The target is the protein with UniProt accession Q553D3, or possibly one domain of it. Its site is a largely helical surface, where a hydrophobic patch lies among charged and polar side chains.

Target sequence: NRFKSVNELYSTELSYLNSLLILRDFYFIPMEVEARVTKLFKSEEINKVFSNLKSILQISTEITHLLEERLSVSPVKIGDIFVKFAPIFKIYVEYVNNFDKVAPQLKAMTENPQSKKFFSEQRNKSRVATDINSLLIMPVQRCPRYELLLREILKHTQEDHVEFKNIKSAYESIKDINKYINDR

Starting minibinder, 95 residues: GSRVKILVIVMGDSPEKLREFAERVIEEARKLAEKLGGKITVVVTEDGNRLMIVITVEGLTPEEAKEIAERLKELAEELAKKLGLEVYIIVEIEK

The two are predicted to dock like this:
């Protein structure tokens, strides 16, 4: 039903945000510290791995907060959020275009035993079984997943529902953004 | 009371112009919040050639929230144009 599909959009956004926070707090920030203090990493290596992660994290933070607020009100209205954010999702192009370089960069870095130990230690501290590669691909997958989630919500939204126009607009906008991202 | 949240994403090649943009928008937001008796929170995130500014003002009437939103959006758009910066603005007014 519509409620379940909207809750799935929210629950997966929260899970996505948590994964981005793990990337920031257990990898990006500690790697920047090591680059300054021990010289274990170079800034260019860190930037190649993470790209514009901070921008993506902030966007997900704002979407999560808006969804939480909208879910507390009846009728639930979330389509306008994605209509508003669709132009901003263009920043995902930078991340997606950089992604081909991430796995080779990480492999090169982990040939250094100290770096390999660092990644292992940070994974343990995060208490997440998922390795950094599995976390880093999530932004590549997120916009396509928004499209699928919005399509499912639209499927369960009657044409006379107050949200029909906004959900349809959101779906079309995200579909266009995914084409834009894919064409770059 | 009502609250307003304004997300501003500003981009450009000049760190100095990005800083000038942020300082001016935040200064105006603080002045408006103080004038109307609202509680303001500002979070700034720097990411390469981007600044992301989240401004939240709480404790407003619905009319005051709408006023702050309109004035800050207008300022941000005018200032970005003047400084040659690209800007995206999302405004949310909530209860």
């Amino acid at each position: 039903n519509r409620f379940k599909s909207v809750n799935e959009l929210y629950s997966t956004e929260l899970s996505y945000l948590n994964s981005l926070l793990i990337l920031r707090d257990f990898y990006f920030i500690p790697m920047e510290v090591e680059a300054r203090v021990t010289k274990l990493f170079k800034s260019e290596e860190i930037n190649k791995v993470f790209s514009n992660l901070k921008s993506i994290l902030q966007i997900s933070t704002e979407i999560t907060h808006l969804l939480e607020e909208r879910l507390s009100v009846s009728p639930v209205k979330i389509g306008d959020i994605f209509v508003k954010f669709a132009p901003i999702f263009k920043i995902y192009v930078e991340y997606v275009n950089n992604f081909d370089k991430v796995a080779p960069q990480l492999k090169a870095m982990t040939e250094n035993p100290q770096s390999k130990k660092f990644f292992s230690e940070q994974r343990n501290k995060s208490r997440v079984a998922t390795d950094i590669n599995s976390l880093l691909i999530m932004p590549v997958q997120r916009c396509p997943r928004y499209e699928l989630l919005l399509r499912e919500i639209l499927k369960h939204t009657q044409e006379d529902h107050v949200e029909f126009k906004n959900i349809k607009s959101a779906y079309e906008s995200i579909k266009d953004i995914n084409k834009y991202i894919n064409d770059r | 009371g009502s609250r307003v949240k304004i997300l501003v994403i500003v981009m450009g090649d000049s760190p100095e112009k990005l800083r000038e943009f942020a300082e001016r928008v935040i200064e105006e937001a603080r002045k408006l919040a103080e004038k109307l008796g609202g509680k303001i929170t500002v979070v700034v995130t720097e990411d390469g050639n981007r600044l992301m500014i989240v401004i939240t003002v709480e404790g407003l009437t619905p009319e005051e929230a709408k006023e702050i939103a309109e004035r800050l959006k207008e300022l941000a758009e005018e200032l970005a144009k003047k400084l040659g910066l690209e800007v995206y603005i999302i405004v949310e007014i909530e209860k």

All structures here are computed, and every statement about binding comes from a predicted interface rather than a measurement.

The binder presents a four-stranded sheet. Its Leu7, Ile9, Tyr88 and Ile90 cover the patch around target Phe85 and Ile88, while its Arg3, Lys5 and Glu92 form salt bridges. Each step mutates the parent, the best binder so far.

Step 1 changes isoleucine 9 to phenylalanine and methionine 52 to leucine, and predicted binding is essentially unchanged. The ring on strand 1 reaches target Ile91, but binder Arg50 loses that contact, and Leu52 on strand 3 leaves target Ser55. Gains and losses may cancel; the parent stays.

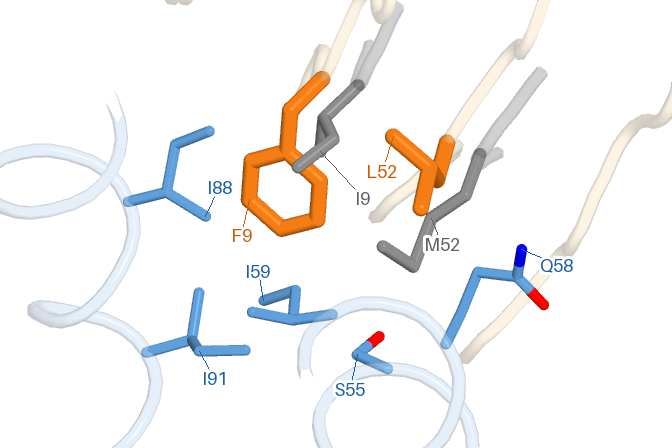
Isoleucine 9 to phenylalanine and methionine 52 to leucine, old side chains gray and new orange, with target Ser55, Gln58, Ile88 and Ile91 in blue. Only one of the repeated predictions is pictured each time, with dashes for its possible hydrogen bonds; the text goes by what most predictions agree on, which may be fewer bonds.

Step 2 pairs methionine 11 to arginine with methionine 52 to leucine, and predicted affinity is far lower. Met11, on strand 1, has no stable target contact, and the mutant cannot be placed reliably, so contacts offer no explanation.

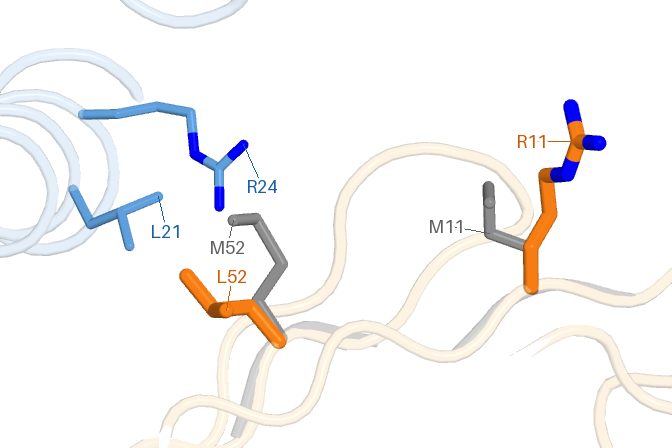
Methionine 11 to arginine and methionine 52 to leucine, the old binder overlaid on the new pose, with target Leu21 and Arg24.

Step 3, methionine 52 to leucine with isoleucine 90 to tyrosine, is slightly favored by the calculation and becomes the parent. Leu52 keeps methionine's contacts with target Ser55 and Gln58. On strand 4, Tyr90 trades target Ile88 for Leu66, while Val91 and Glu92 lose their polar links to target Lys84. Neither mutation can be credited alone.

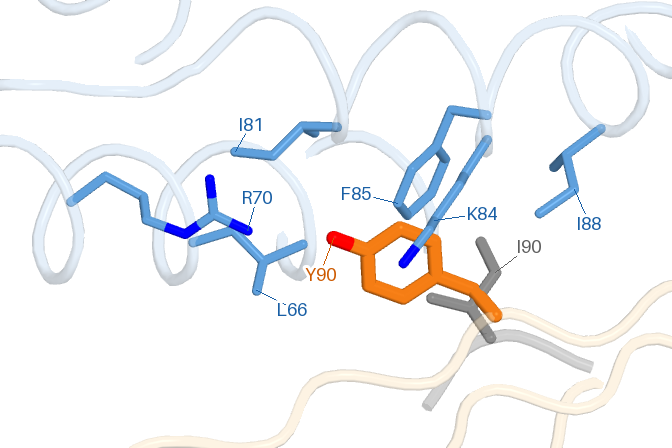
Isoleucine 90 to tyrosine, with target Leu66, Lys84, Phe85 and Ile88.

In step 4, leucine 7 to tyrosine and tyrosine 90 to isoleucine greatly reduce predicted binding. Leu7 rests on target Phe85, and the mutant has no dependable placement. Since the starting design accommodates Ile90, I suspect the larger, more polar side chain at 7.

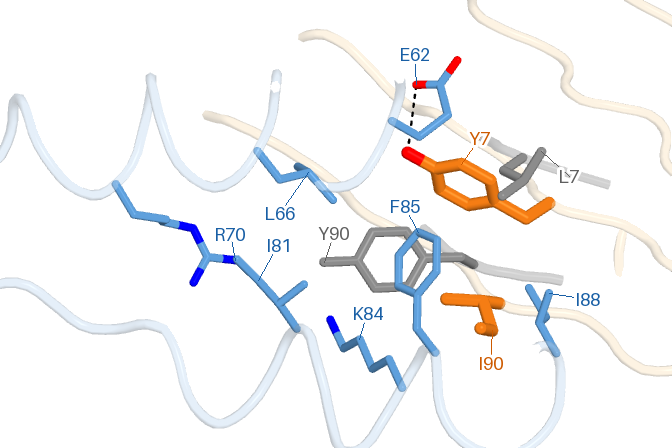
Leucine 7 to tyrosine and tyrosine 90 to isoleucine, with target Glu62, Leu66, Phe85 and Ile88.

Step 5, leucine 72 to phenylalanine with tyrosine 90 to isoleucine, is predicted to bind slightly more tightly, and both are kept. Ile90 regains target Ile88, and Glu92 again pairs with target Lys84. Position 72, in the binder's second helix, makes no lasting target contact, so any effect is presumably indirect.

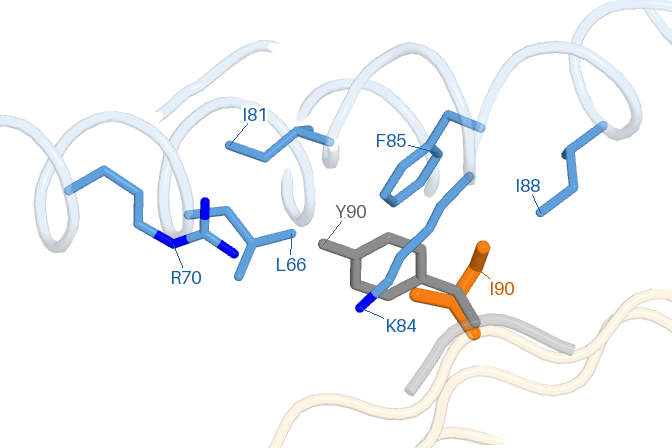
Tyrosine 90 to isoleucine, with target Leu66, Lys84, Phe85 and Ile88.

Step 6 changes threonine 45 to glutamate and phenylalanine 72 to leucine, and predicted affinity is slightly lower. Glu45 on strand 2 adds a salt bridge to target Lys54, but Leu7 moves off target Phe85. The new charge pair may not repay the lost packing.

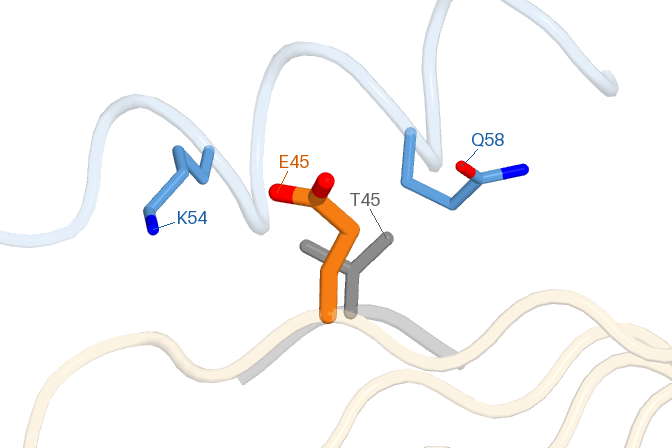
Threonine 45 to glutamate, with target Lys54 and Gln58.

In step 7, threonine 41 to arginine and phenylalanine 72 to leucine leave predicted binding about unchanged, and the parent stands. Neither position engages the target consistently before or after, which fits the result.

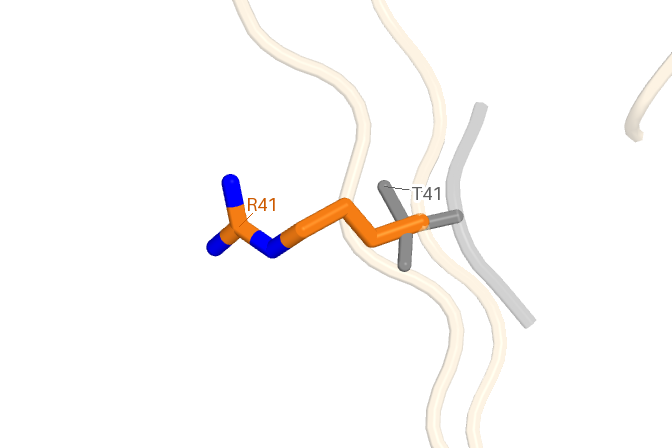
Threonine 41 to arginine, with no target residue near enough to draw.

Step 8, valine 43 to tryptophan with phenylalanine 72 to leucine, is computed to be slightly unfavorable. The indole on strand 2 hydrogen-bonds to target Gln58, where valine had no regular partner. Other contacts are gained too, so the decline is unexplained.

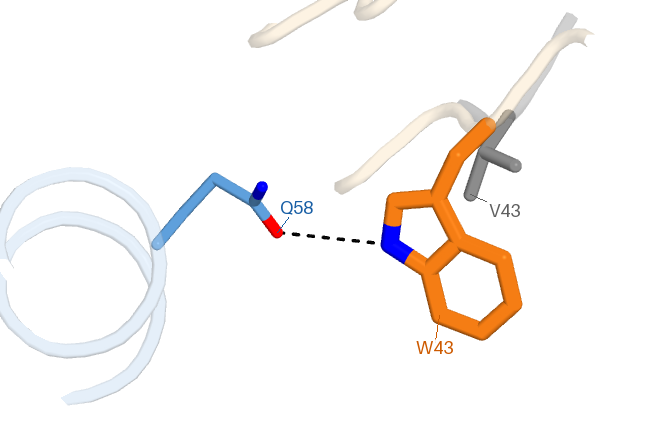
Valine 43 to tryptophan, with target Gln58.

Step 9 changes lysine 5 to methionine and phenylalanine 72 to leucine, and predicted binding is reduced. Lys5 on strand 1 forms a salt bridge with target Glu62, whereas methionine only grazes that residue and target Leu66. The missing positive charge is a likely cause.

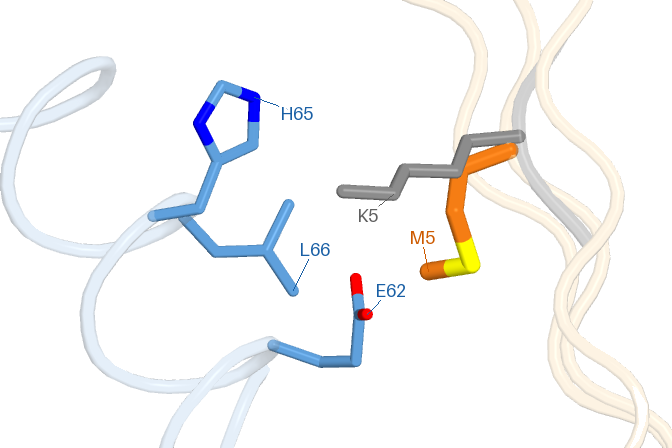
Lysine 5 to methionine, with target Glu62, His65 and Leu66.

Step 10 changes phenylalanine 72 to leucine and glutamate 92 to aspartate, and predicted binding is improved. The shorter acid on strand 4 keeps the bridges to target Arg70 and Lys84, despite target Glu69 and Asp80 nearby. Binder Thr45 and Arg50 gain hydrogen bonds to target Gln58 and Ser55, perhaps because the sheet seats better. This new parent differs from the start only by Leu52 and Asp92.

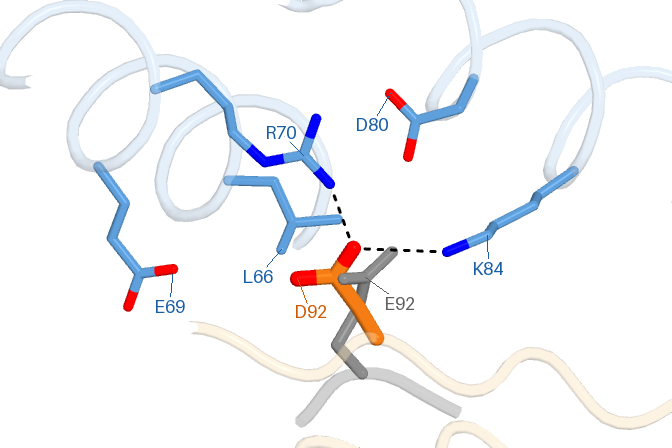
Glutamate 92 to aspartate, with target Glu69, Arg70, Asp80 and Lys84.

Step 11, leucine 52 to isoleucine with aspartate 92 to glutamate, is predicted to bind more weakly. Both positions keep their packing partners, but hydrogen bonds disappear from Thr45 to target Gln58 and from Tyr88 to the target Lys84 backbone. Either the altered branching or the longer acid could be responsible.

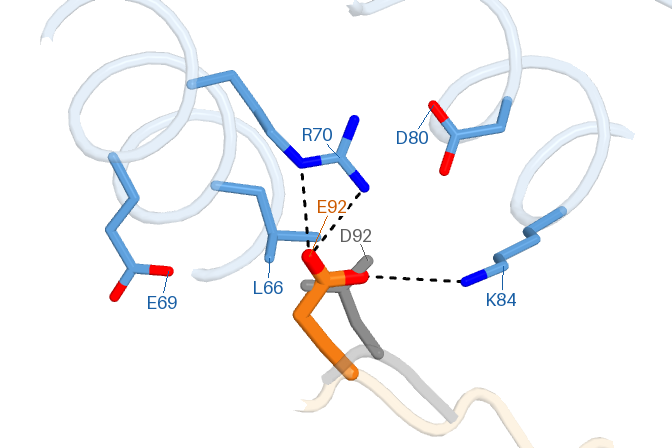
Aspartate 92 to glutamate, with target Leu66, Arg70 and Lys84.

In step 12, threonine 56 to valine and aspartate 92 to glutamate give far lower predicted affinity. Position 92 loses its salt bridges, and Leu7 and Ile9 leave target Phe85 and Ile88. Residue 56 on strand 3 has no persistent target contact, so its part is unclear.

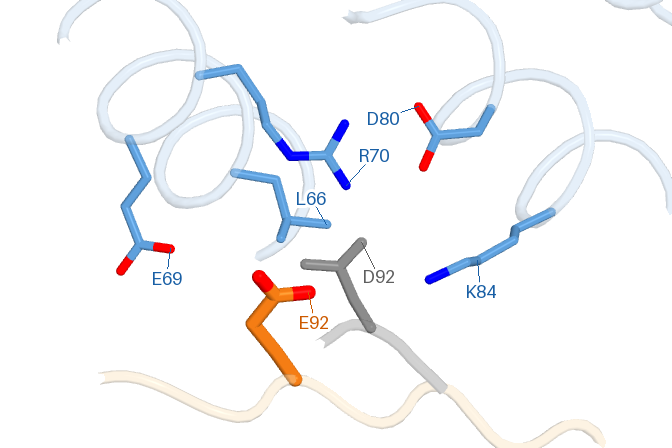
Aspartate 92 to glutamate, with target Glu69, Arg70 and Lys84.

Step 13, tyrosine 88 to phenylalanine with aspartate 92 to glutamate, is strongly disfavored by the calculation. The ring on strand 4 still lies against target Pro87 and Ile88, but its hydrogen bond to the target Lys84 backbone is gone. Glu92 keeps both bridges, which suggests that the hydroxyl matters, though it is not tested alone.

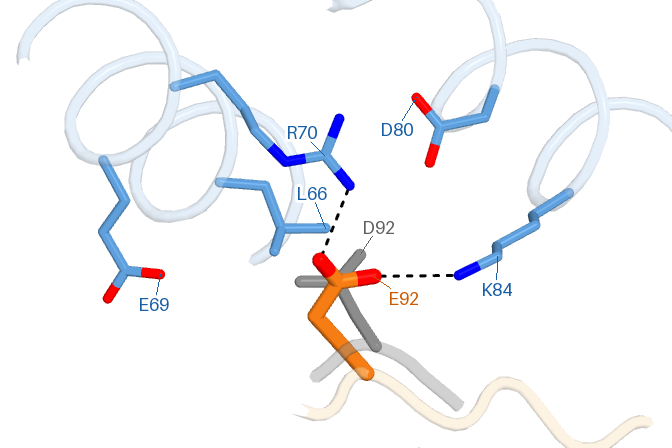
Aspartate 92 to glutamate, with target Arg70, Asp80 and Lys84.

Step 14 changes methionine 11 to glutamate and glutamate 94 to tyrosine; predicted affinity is higher, and both are carried forward. Tyr94 on strand 4 gives up a bridge to target Arg70 but lies against target Glu69 without the former charge repulsion. Glu11 just brushes target Ile91. Relief of repulsion is plausible, although either mutation may contribute.

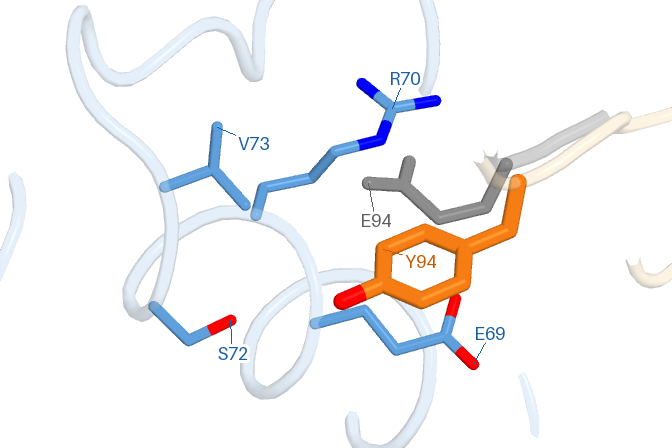
Glutamate 94 to tyrosine, with target Glu69, Arg70, Ser72 and Val73.

Step 15 combines isoleucine 9 to methionine, aspartate 92 to glutamate and tyrosine 94 to glutamate, and predicted binding is reduced. Met9 keeps target Ile88 and reaches target Lys90. However, an acid returns beside target Glu69, binder Arg3 loses its bridge to that residue, and position 92 loses target Lys84. Poorer charge matching may explain the drop.

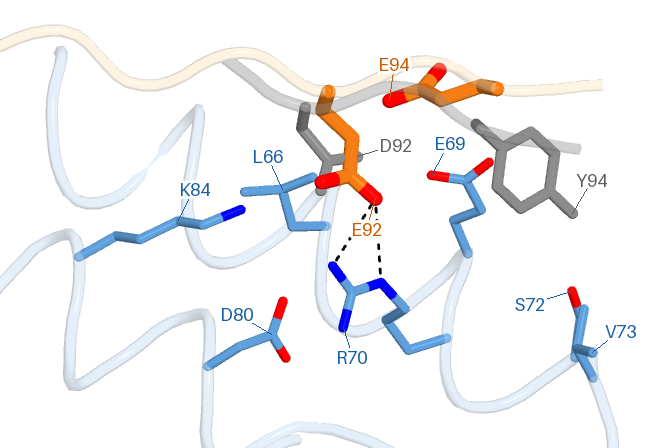
Aspartate 92 to glutamate and tyrosine 94 to glutamate, with target Glu69, Arg70 and Lys84.

In step 16, isoleucine 9 to methionine, valine 54 to leucine and aspartate 92 to glutamate leave predicted binding roughly unchanged. The binder shifts: Met9 holds target Ile88, but Leu54 loses target Gln58 and Glu92 loses target Lys84. New links, including a bridge from Glu11 to target Lys90, may compensate. The parent is retained.

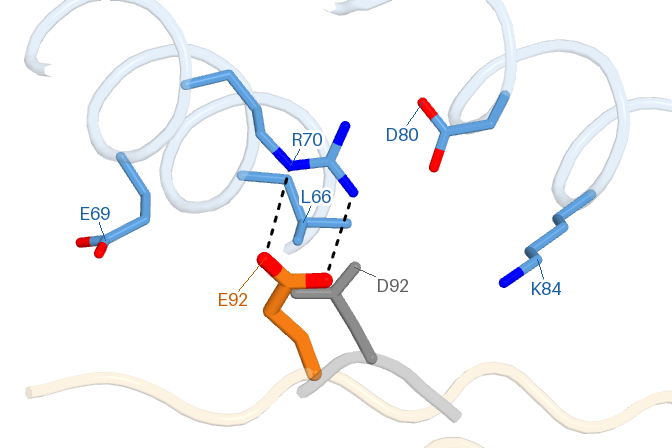
Aspartate 92 to glutamate, with target Leu66, Arg70 and Lys84.

Step 17, threonine 45 to glutamate with valine 54 to asparagine, is computed to be very unfavorable. On strand 3, Asn54 replaces packing against target Gln58 and Glu62 with a hydrogen bond to that glutamine, while position 45 loses its own. Binder Lys5 and Leu7 also lose target Glu62 and Phe85. Glu45 accompanied only a slight decline in step 6, so I suspect the polar residue at 54.

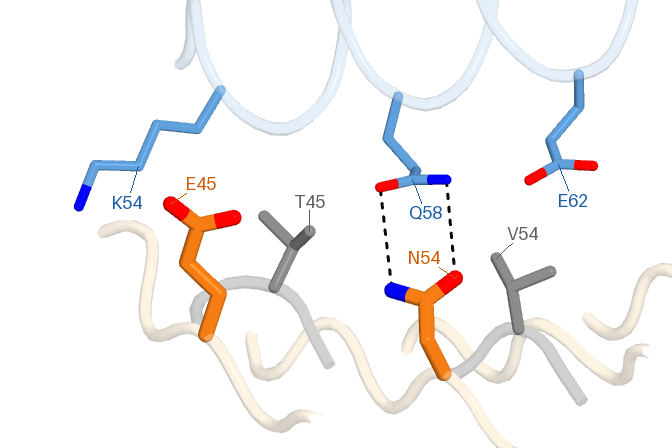
Threonine 45 to glutamate and valine 54 to asparagine, with target Lys54, Gln58 and Glu62.

Step 18 combines glutamate 11 to methionine, aspartate 92 to glutamine and tyrosine 94 to glutamate, and predicted affinity is far lower. Neutral Gln92 still touches target Leu66 but cannot form salt bridges, Glu94 again faces target Glu69, and Met11 has no stable partner. Leu7 and Ile9 lose their hydrophobic contacts as well. The missing charge at 92 probably adds to the cost of undoing step 14.

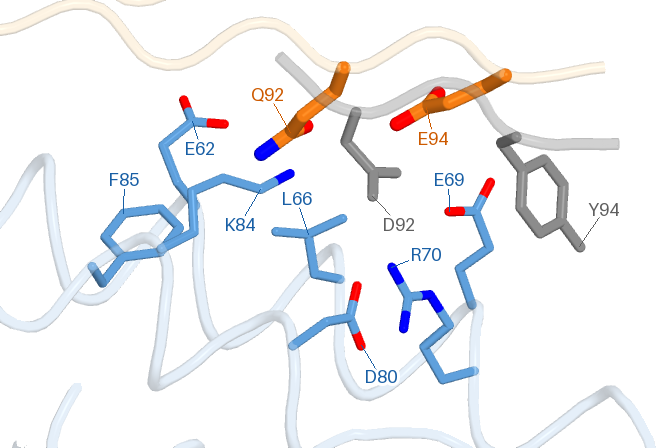
Aspartate 92 to glutamine and tyrosine 94 to glutamate, with target Leu66, Glu69, Arg70 and Lys84.

The best design comes from step 14. It carries Glu11, Leu52, Asp92 and Tyr94, and is predicted to bind far more tightly than the start.

Final sequence: GSRVKILVIVEGDSPEKLREFAERVIEEARKLAEKLGGKITVVVTEDGNRLLIVITVEGLTPEEAKEIAERLKELAEELAKKLGLEVYIIVDIYK

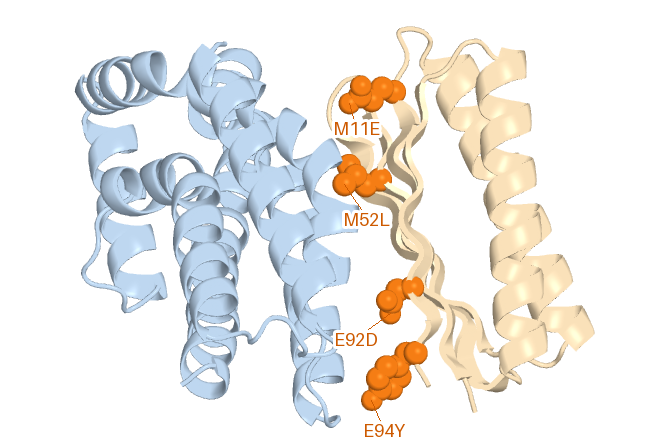
The final complex, target pale blue and binder pale orange, with side chains that differ from the start as orange spheres.

The predictions favor a sheet that lays aliphatic side chains at binder positions 7, 9 and 90 over target Phe85 and Ile88, with Tyr88 both packing and hydrogen-bonding to the target backbone. Binder Leu52 and Val54 pack along target Ser55, Gln58 and Glu62, flanked by polar contacts from binder Thr45, Asp47 and Arg50. Around this core they favor matched charges: Arg3 and Lys5 opposite target Glu69 and Glu62, and an acid at 92, preferably aspartate, between target Arg70 and Lys84. A neutral tyrosine at 94 is favored together with glutamate at 11.

The calculation disfavors designs that remove the charge at 5 or 92, drop the hydroxyl at 88, or carry Tyr7, Arg11, Ile52, Asn54 or Val56, though each was tried alongside other mutations. Extra polar contacts from 43 or 45 bring no predicted gain in the combinations tried.